# Side-chain substitutions in a nanobody against a pentapeptide repeat protein

An isoleucine in a loop stood out at the modelled binding site on this pentapeptide repeat-containing protein from the Bacillus cereus group. It offered a hydrophobic surface beside a strip of acidic and basic side chains, and the starting nanobody (VHH) reached it with all three complementarity-determining regions (CDRs).

Target sequence: MNENDRIRVMEILNQSQYNDEIIDGLDMSNLDLTFSDLSEGIMAKQVHLRASSLMRASFFDCDFEFADFRSCNLEEIHIADCRFGEANFSKANMKYAKINISSCFETCFDEVDFSYGELVGTVLNDVNIK

Starting nanobody: QVQLQESGGGLVQAGGSLRLSCAASGTIFSLEKMGWYRQAPGKEREFVATILDDPHIEYADSVKGRFTISRDNAKNTVYLQMNSLKPEDTAVYYCAVLEPGSRPRRGEADYWGQGTQVTVSS

Predicted structure:
Amino acid sequence: MNENDRIRVMEILNQSQYNDEIIDGLDMSNLDLTFSDLSEGIMAKQVHLRASSLMRASFFDCDFEFADFRSCNLEEIHIADCRFGEANFSKANMKYAKINISSCFETCFDEVDFSYGELVGTVLNDVNIK
Amino acid sequence: QVQLQESGGGLVQAGGSLRLSCAASGTIFSLEKMGWYRQAPGKEREFVATILDDPHIEYADSVKGRFTISRDNAKNTVYLQMNSLKPEDTAVYYCAVLEPGSRPRRGEADYWGQGTQVTVSS
């Protein structure tokens, strides 16, 4: 885990929340991003989050289409009104995750631990669960 | 189809208050995400507020602290309480229903009401 990269990414995320910026394709992999918040129409398509911790993060009204969440720690994350078309959550820890009023089209959930999770009002189409 | 009927608009003095209502009827399959938009003369329709049945609420910066969105699920009705009204709030206000995957702040609503006129005088 690179502390300089974590600091830089956290600064970008904080500014994006206030500035409604586009962070498409941002590499945020292998970082401790615990308690990170994104909202207000942030565009985060194709972001790389593989093996990062997003424990207790909050995402509202964000685009994560094609995003890579593989092997993330998403425990206790609260997600609502987000778009996850073709995103990949394979092998993620999603215990106690809330993913509500969101859209998952062709999203991959292979080998996900979703124990005690919540999916109220979320649309799941053509999702992969192996 | 969802049908939306707004009410509660009118003429009010600056600093006054109005409460808008929007009753939804018809086939009810996407009422978990509802919002208010407005269109002033000569301007594009703009985002005012959204409310989810996952108690998340978003407001446009221009109305934060003055407007309050709420809903009554038993009546399939959403409300907009507008306080401290300013002349720049003058617009036709539209109720909207949005489906999962829509972008509320980008104006991507799936069903619109007919609108109700709000006029704020100096």

All structures and binding outcomes described here were computed, and none was measured. Residues are numbered sequentially along each chain, without an antibody numbering scheme. Each candidate was built from, and compared with, the best design so far, termed the incumbent.

## D to M at position 53, E to K at 58, G to A at 107

In CDR2, D53 grazed target I101, while E58 packed against target E40 and D61, close to the latter's like charge. G107 in CDR3 had no steady contact. The candidate was a better predicted binder and became the incumbent.

K58 formed a salt bridge with target D61, packed on F60 and hydrogen-bonded to the E40 backbone. Binder G101 also gained backbone hydrogen bonds to target D81 and R83. Contacts at 53 and 107 were unchanged, so turning repulsion into attraction at 58 was the likeliest cause, although it was not isolated.

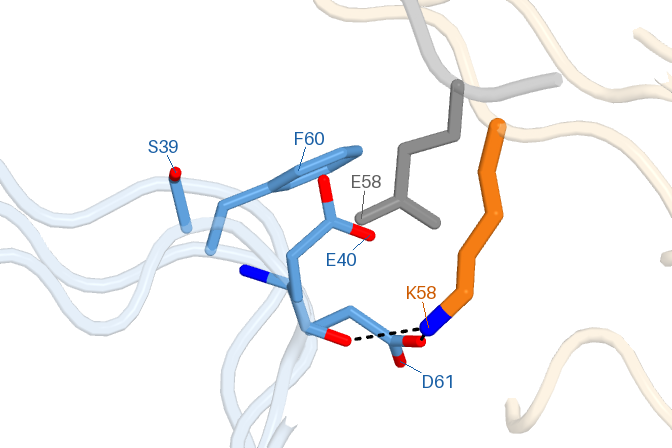
E to K at position 58 beside target E40, F60 and D61, with the old side chain gray, the new one orange and target residues blue. Here and below, any dashes link polar atoms that lie close in one sampled model; only those that persist from model to model count as bonds in the text.

## H to I at position 56, P to L at 100, R to E at 103

H56 in CDR2 rested on target F60 and A80. In CDR3, P100 packed on target I101 and V123, while R103 lay against target R83 and formed salt bridges with D63 and E65. Predicted affinity fell sharply.

No reliable binding arrangement emerged. Glutamate could have been repelled by the acidic pair, but either other substitution might also have been responsible.

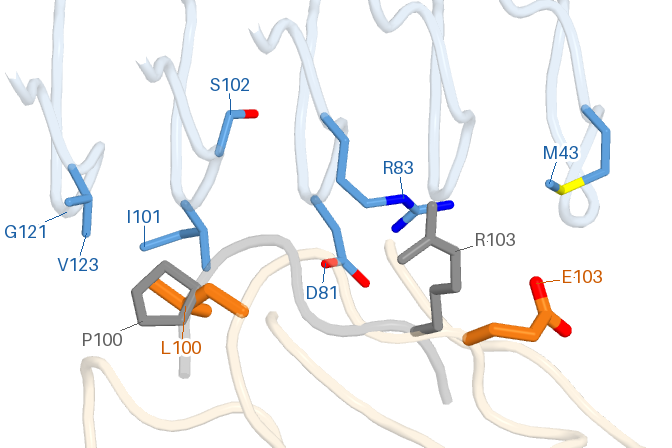
P to L at position 100 and R to E at 103, near target R83, I101 and V123.

## P to V at position 100

The proline's contacts with target I101 and V123 were at stake again. This single substitution was predicted to be very harmful.

The nanobody shifted, and V100 packed on target D81 and S102 instead. Valine's backbone bonded to target R83, but binder G101 and S102 lost their bonds to it. Proline's ring probably held CDR3 in a shape that hydrophobicity alone could not maintain.

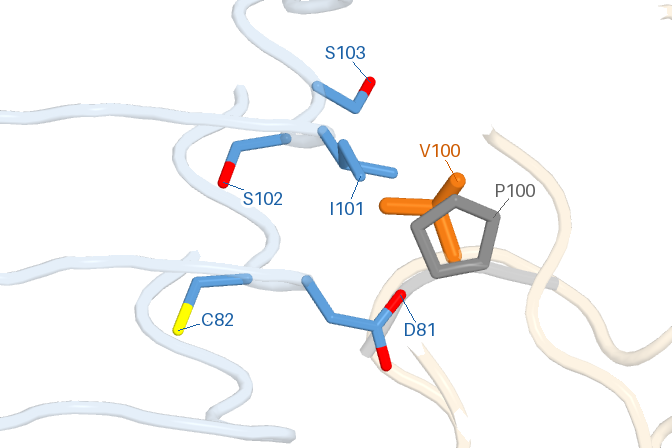
P to V at position 100 near target D81, I101 and S102, with the old binder laid onto the new pose.

## G to R at position 101

G101 in CDR3 hydrogen-bonded through its backbone to target D81, R83 and I101. The candidate was far inferior by the score.

It could not be placed with confidence. Such close backbone contact probably left little room for a side chain, or required a conformation suited to glycine.

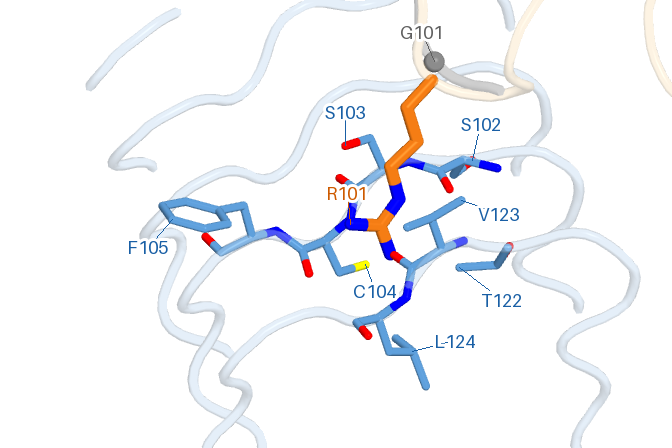
G to R at position 101 near target S103 and V123, with the variant laid onto the earlier pose.

## P to G at position 55

P55 in CDR2 made no lasting contact with the target. Predicted affinity rose, and the candidate became the incumbent.

Glycine made none either, but binder D54 now packed on target I101, and binder P100 on target S102. Added flexibility may have let CDR2 settle more closely.

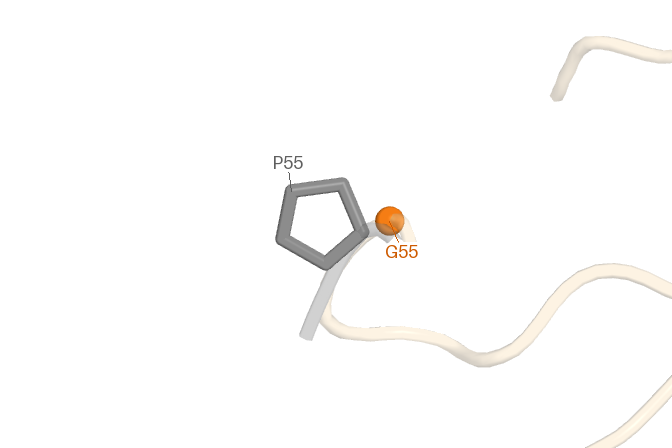
P to G at position 55, with no target residue close enough to draw.

## R to K at position 103

R103 paired with target D63 and E65 and packed on R83, despite the like charges of R83 and nearby K45. The substitution was expected to hurt severely.

Lysine retained none of these contacts, bonding only to the backbone of target D61. Positive charge was evidently insufficient, and arginine's flat guanidinium group may have mattered for packing.

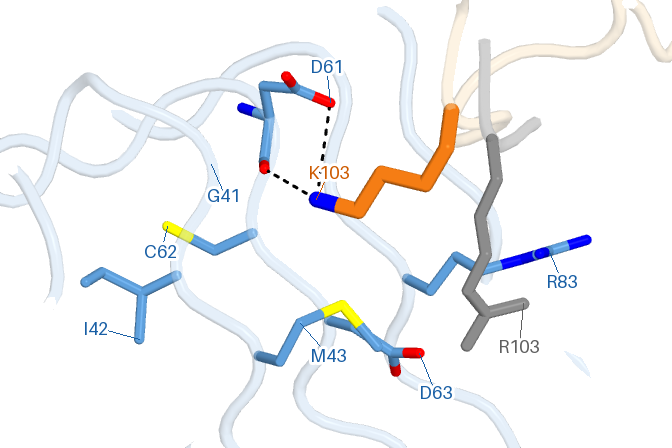
R to K at position 103 among target D61, D63 and R83.

## E to W at position 32, K to R at 33, L to H at 52

In CDR1, E32 touched target I101 and G121, and K33 formed a salt bridge with target D81. L52 in CDR2 packed on target F60, D81 and I101. The result was a much poorer predicted binder.

No dependable complex was obtained. Larger CDR1 residues may have crowded the site, or polar histidine may have suited leucine's hydrophobic neighbours poorly.

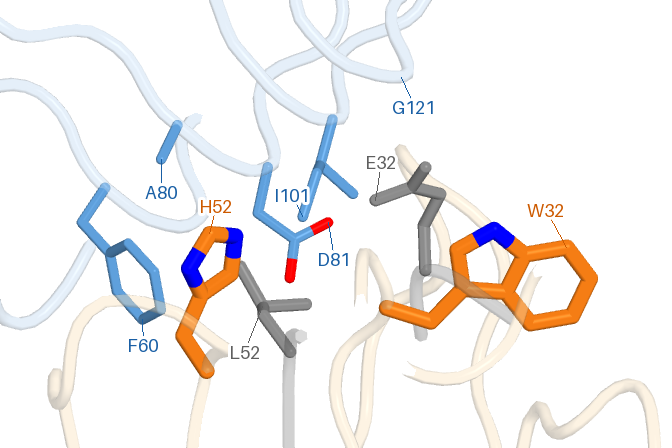
L to H at position 52 and E to W at 32, near target F60, D81 and I101.

## L to I at position 52, G to S at 101, R to W at 103

L52 spanned target F60, D81 and I101, G101 bonded to target D81 and R83, and R103 contacted target D63, E65 and R83. Predicted affinity dropped steeply.

The binding geometry was uncertain. Losing glycine was a plausible cause, given the earlier result at 101, but the three effects could not be separated.

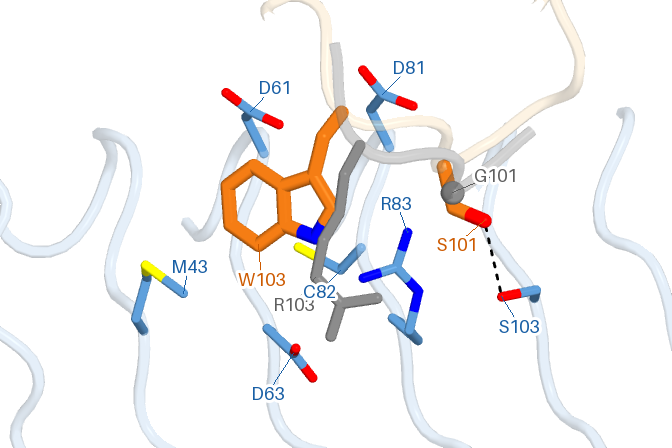
G to S at position 101 and R to W at 103, near target D63, D81 and R83.

## K to R at position 33, P to Q at 100, R to T at 105

K33 paired with target D81, P100 packed on target I101, S102 and V123, and R105 in CDR3 paired with target D20. The combination was predicted to be strongly harmful.

It yielded no trustworthy pose. Removing proline might have sufficed, as it had with valine, leaving the other substitutions difficult to judge.

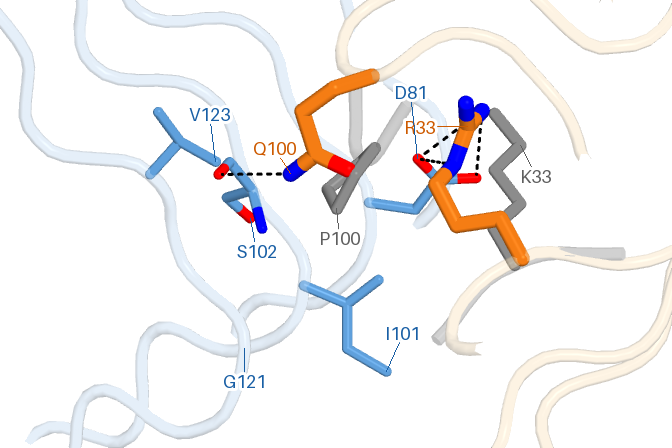
P to Q at position 100 and K to R at 33, near target D81, I101 and V123.

## D to P at position 54, K to Y at 58, P to S at 104

D54 lay against target I101, and K58 packed on target F60 and formed a salt bridge with D61. P104 in CDR3 only brushed that aspartate. By the score, the candidate was greatly inferior.

Its position on the target was unresolved. Tyrosine could not supply the salt bridge, and both proline changes may have reshaped their loops.

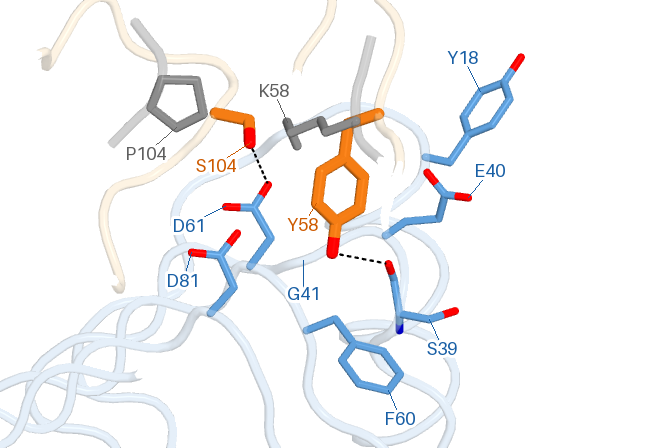
K to Y at position 58 and P to S at 104, near target E40, F60 and D61.

## M to D at position 53, D to E at 54, S to G at 102

M53 skimmed target I101, on which D54 packed, and binder S102 lightly touched target D81 and R83. The candidate was a poorer predicted binder.

E54 only grazed target A80 and I101, while contacts at 53 and 102 stayed slight. Binder H56 lost target A80, and P100 lost target S102. Looser packing may have outweighed a regained backbone bond between binder G101 and target I101.

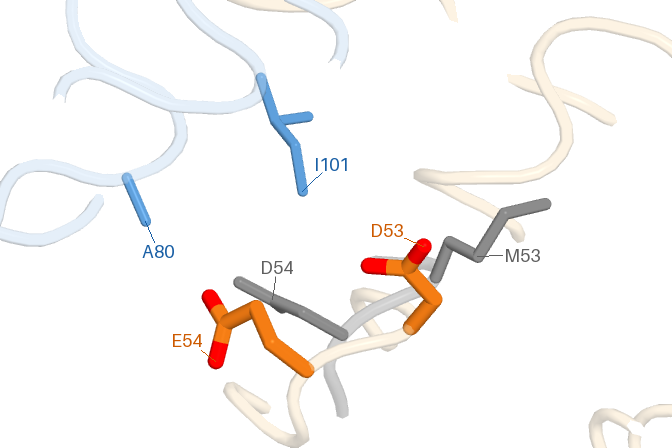
D to E at position 54 and M to D at 53, beside target A80 and I101.

## E to R at position 32, P to W at 100, S to R at 102

E32 met target I101 and G121, P100 covered target I101, S102 and V123, and binder S102 brushed target D81 and R83. These substitutions were expected to hurt greatly.

No convincing complex formed in the model. Tryptophan probably disrupted the shape set by proline, and R102 may have been repelled by target R83.

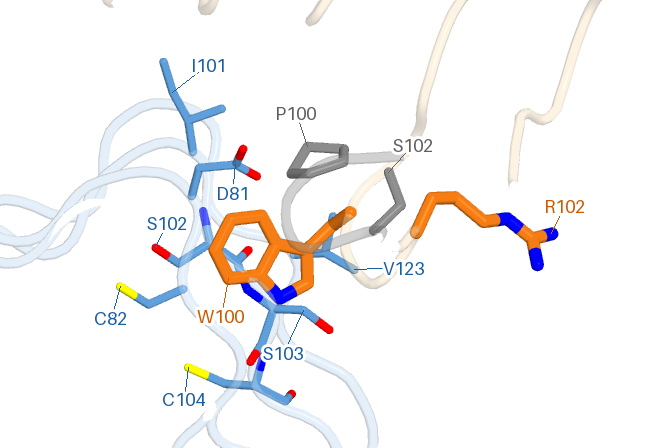
P to W at position 100 and S to R at 102 near target D81, I101 and V123, with the variant laid onto the earlier pose.

## E to L at position 32, L to V at 52, H to Y at 56

E32 packed on target I101 and G121, L52 on target F60, D81 and I101, and H56 on target F60 and A80. Predicted affinity fell a long way.

Y56 preserved histidine's contacts, but L32 had no steady partner and the shorter V52 reached only target I101. Binder M53 gained packing on that isoleucine as D54 lost it. Reduced coverage at 32 and 52 was the likely cost.

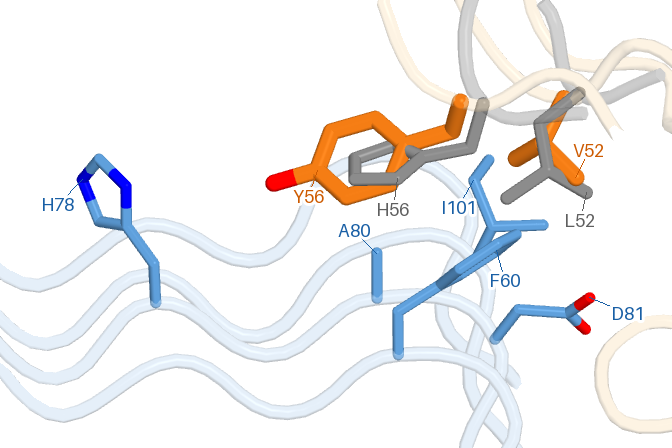
L to V at position 52 and H to Y at 56, near target F60, A80 and I101.

## E to Y at position 32, M to D at 53, K to R at 58

E32 contacted target I101 and G121, M53 grazed target I101, and K58 met target F60 and D61. The candidate was inferior by the score.

Y32 added target V120, and R58 formed salt bridges with target E40 and D61 but left F60. Binder D54 and P100 lost target I101 and S102, respectively. Both candidates that restored D53 had fared worse, casting suspicion on it, although its own contacts offered no explanation.

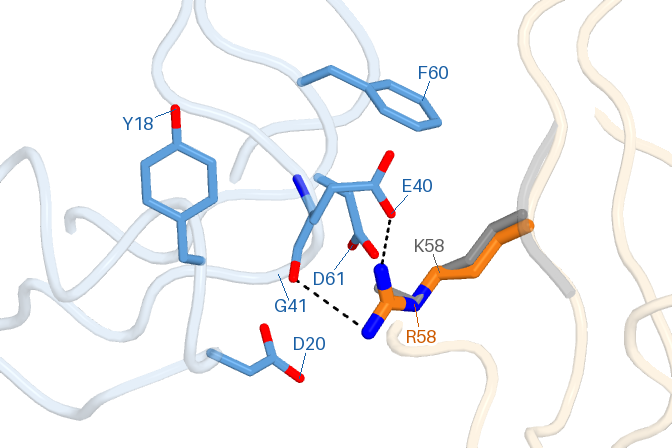
K to R at position 58 beside target E40, F60 and D61.

## E to Y at position 32, R to Y at 103, R to Y at 105

E32 lay on target I101 and G121. R103 paired with target D63 and E65 near the positive K45 and R83, and R105 paired with target D20. The candidate was a better predicted binder and became the incumbent.

Y32 again extended its packing to target V120, while Y105 had no steady contact. Y103 gave up the salt bridges but still packed on target R83, without charge repulsion. Since lysine had lost that packing, a flat side chain may have mattered more than charge. No tyrosine was tested alone.

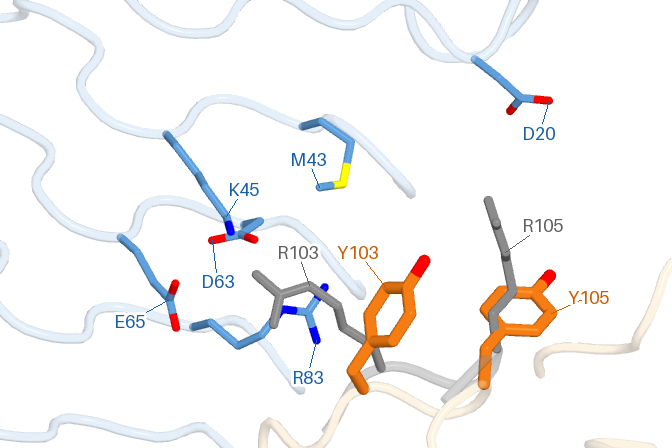
R to Y at positions 103 and 105, near target D20, D63, E65 and R83.

## What the target favored

This last incumbent was the best design overall, carrying Y32, M53, G55, K58, Y103, Y105 and A107. It was a far better predicted binder than the starting nanobody, with a moderately confident interface.

Final nanobody: QVQLQESGGGLVQAGGSLRLSCAASGTIFSLYKMGWYRQAPGKEREFVATILMDGHIKYADSVKGRFTISRDNAKNTVYLQMNSLKPEDTAVYYCAVLEPGSYPYRAEADYWGQGTQVTVSS

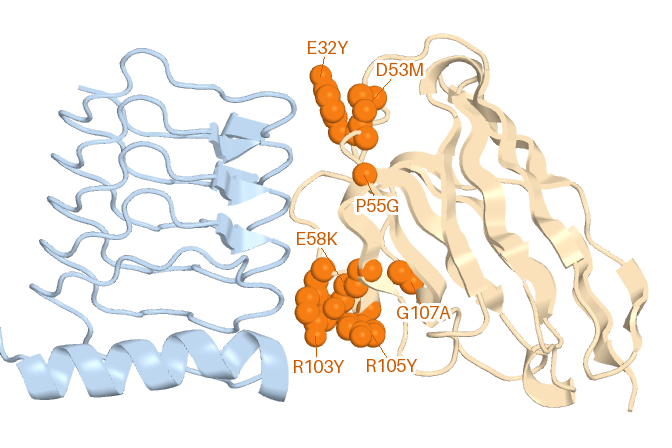
The final complex, with the target pale blue, the binder pale orange and side chains that differ from the start as orange spheres.

The predictions favored proline at binder position 100, against target I101, S102 and V123, followed by glycine, whose backbone bonded to target D81 and R83. Flexible glycine was preferred at 55. Less directly, they supported lysines at 33 and 58 opposite target D81 and D61, leucine at 52 spanning target F60 and I101, and a ring at 56 over target F60 and A80. Tyrosine appeared to suit 32, beside target I101 and V120, and 103, against target R83.

The changes to avoid were replacing binder P100 or G101 and placing lysine at 103. Shortening L52 or restoring an acid at 53 or 58 also looked unfavorable, although those positions were only ever changed together with others.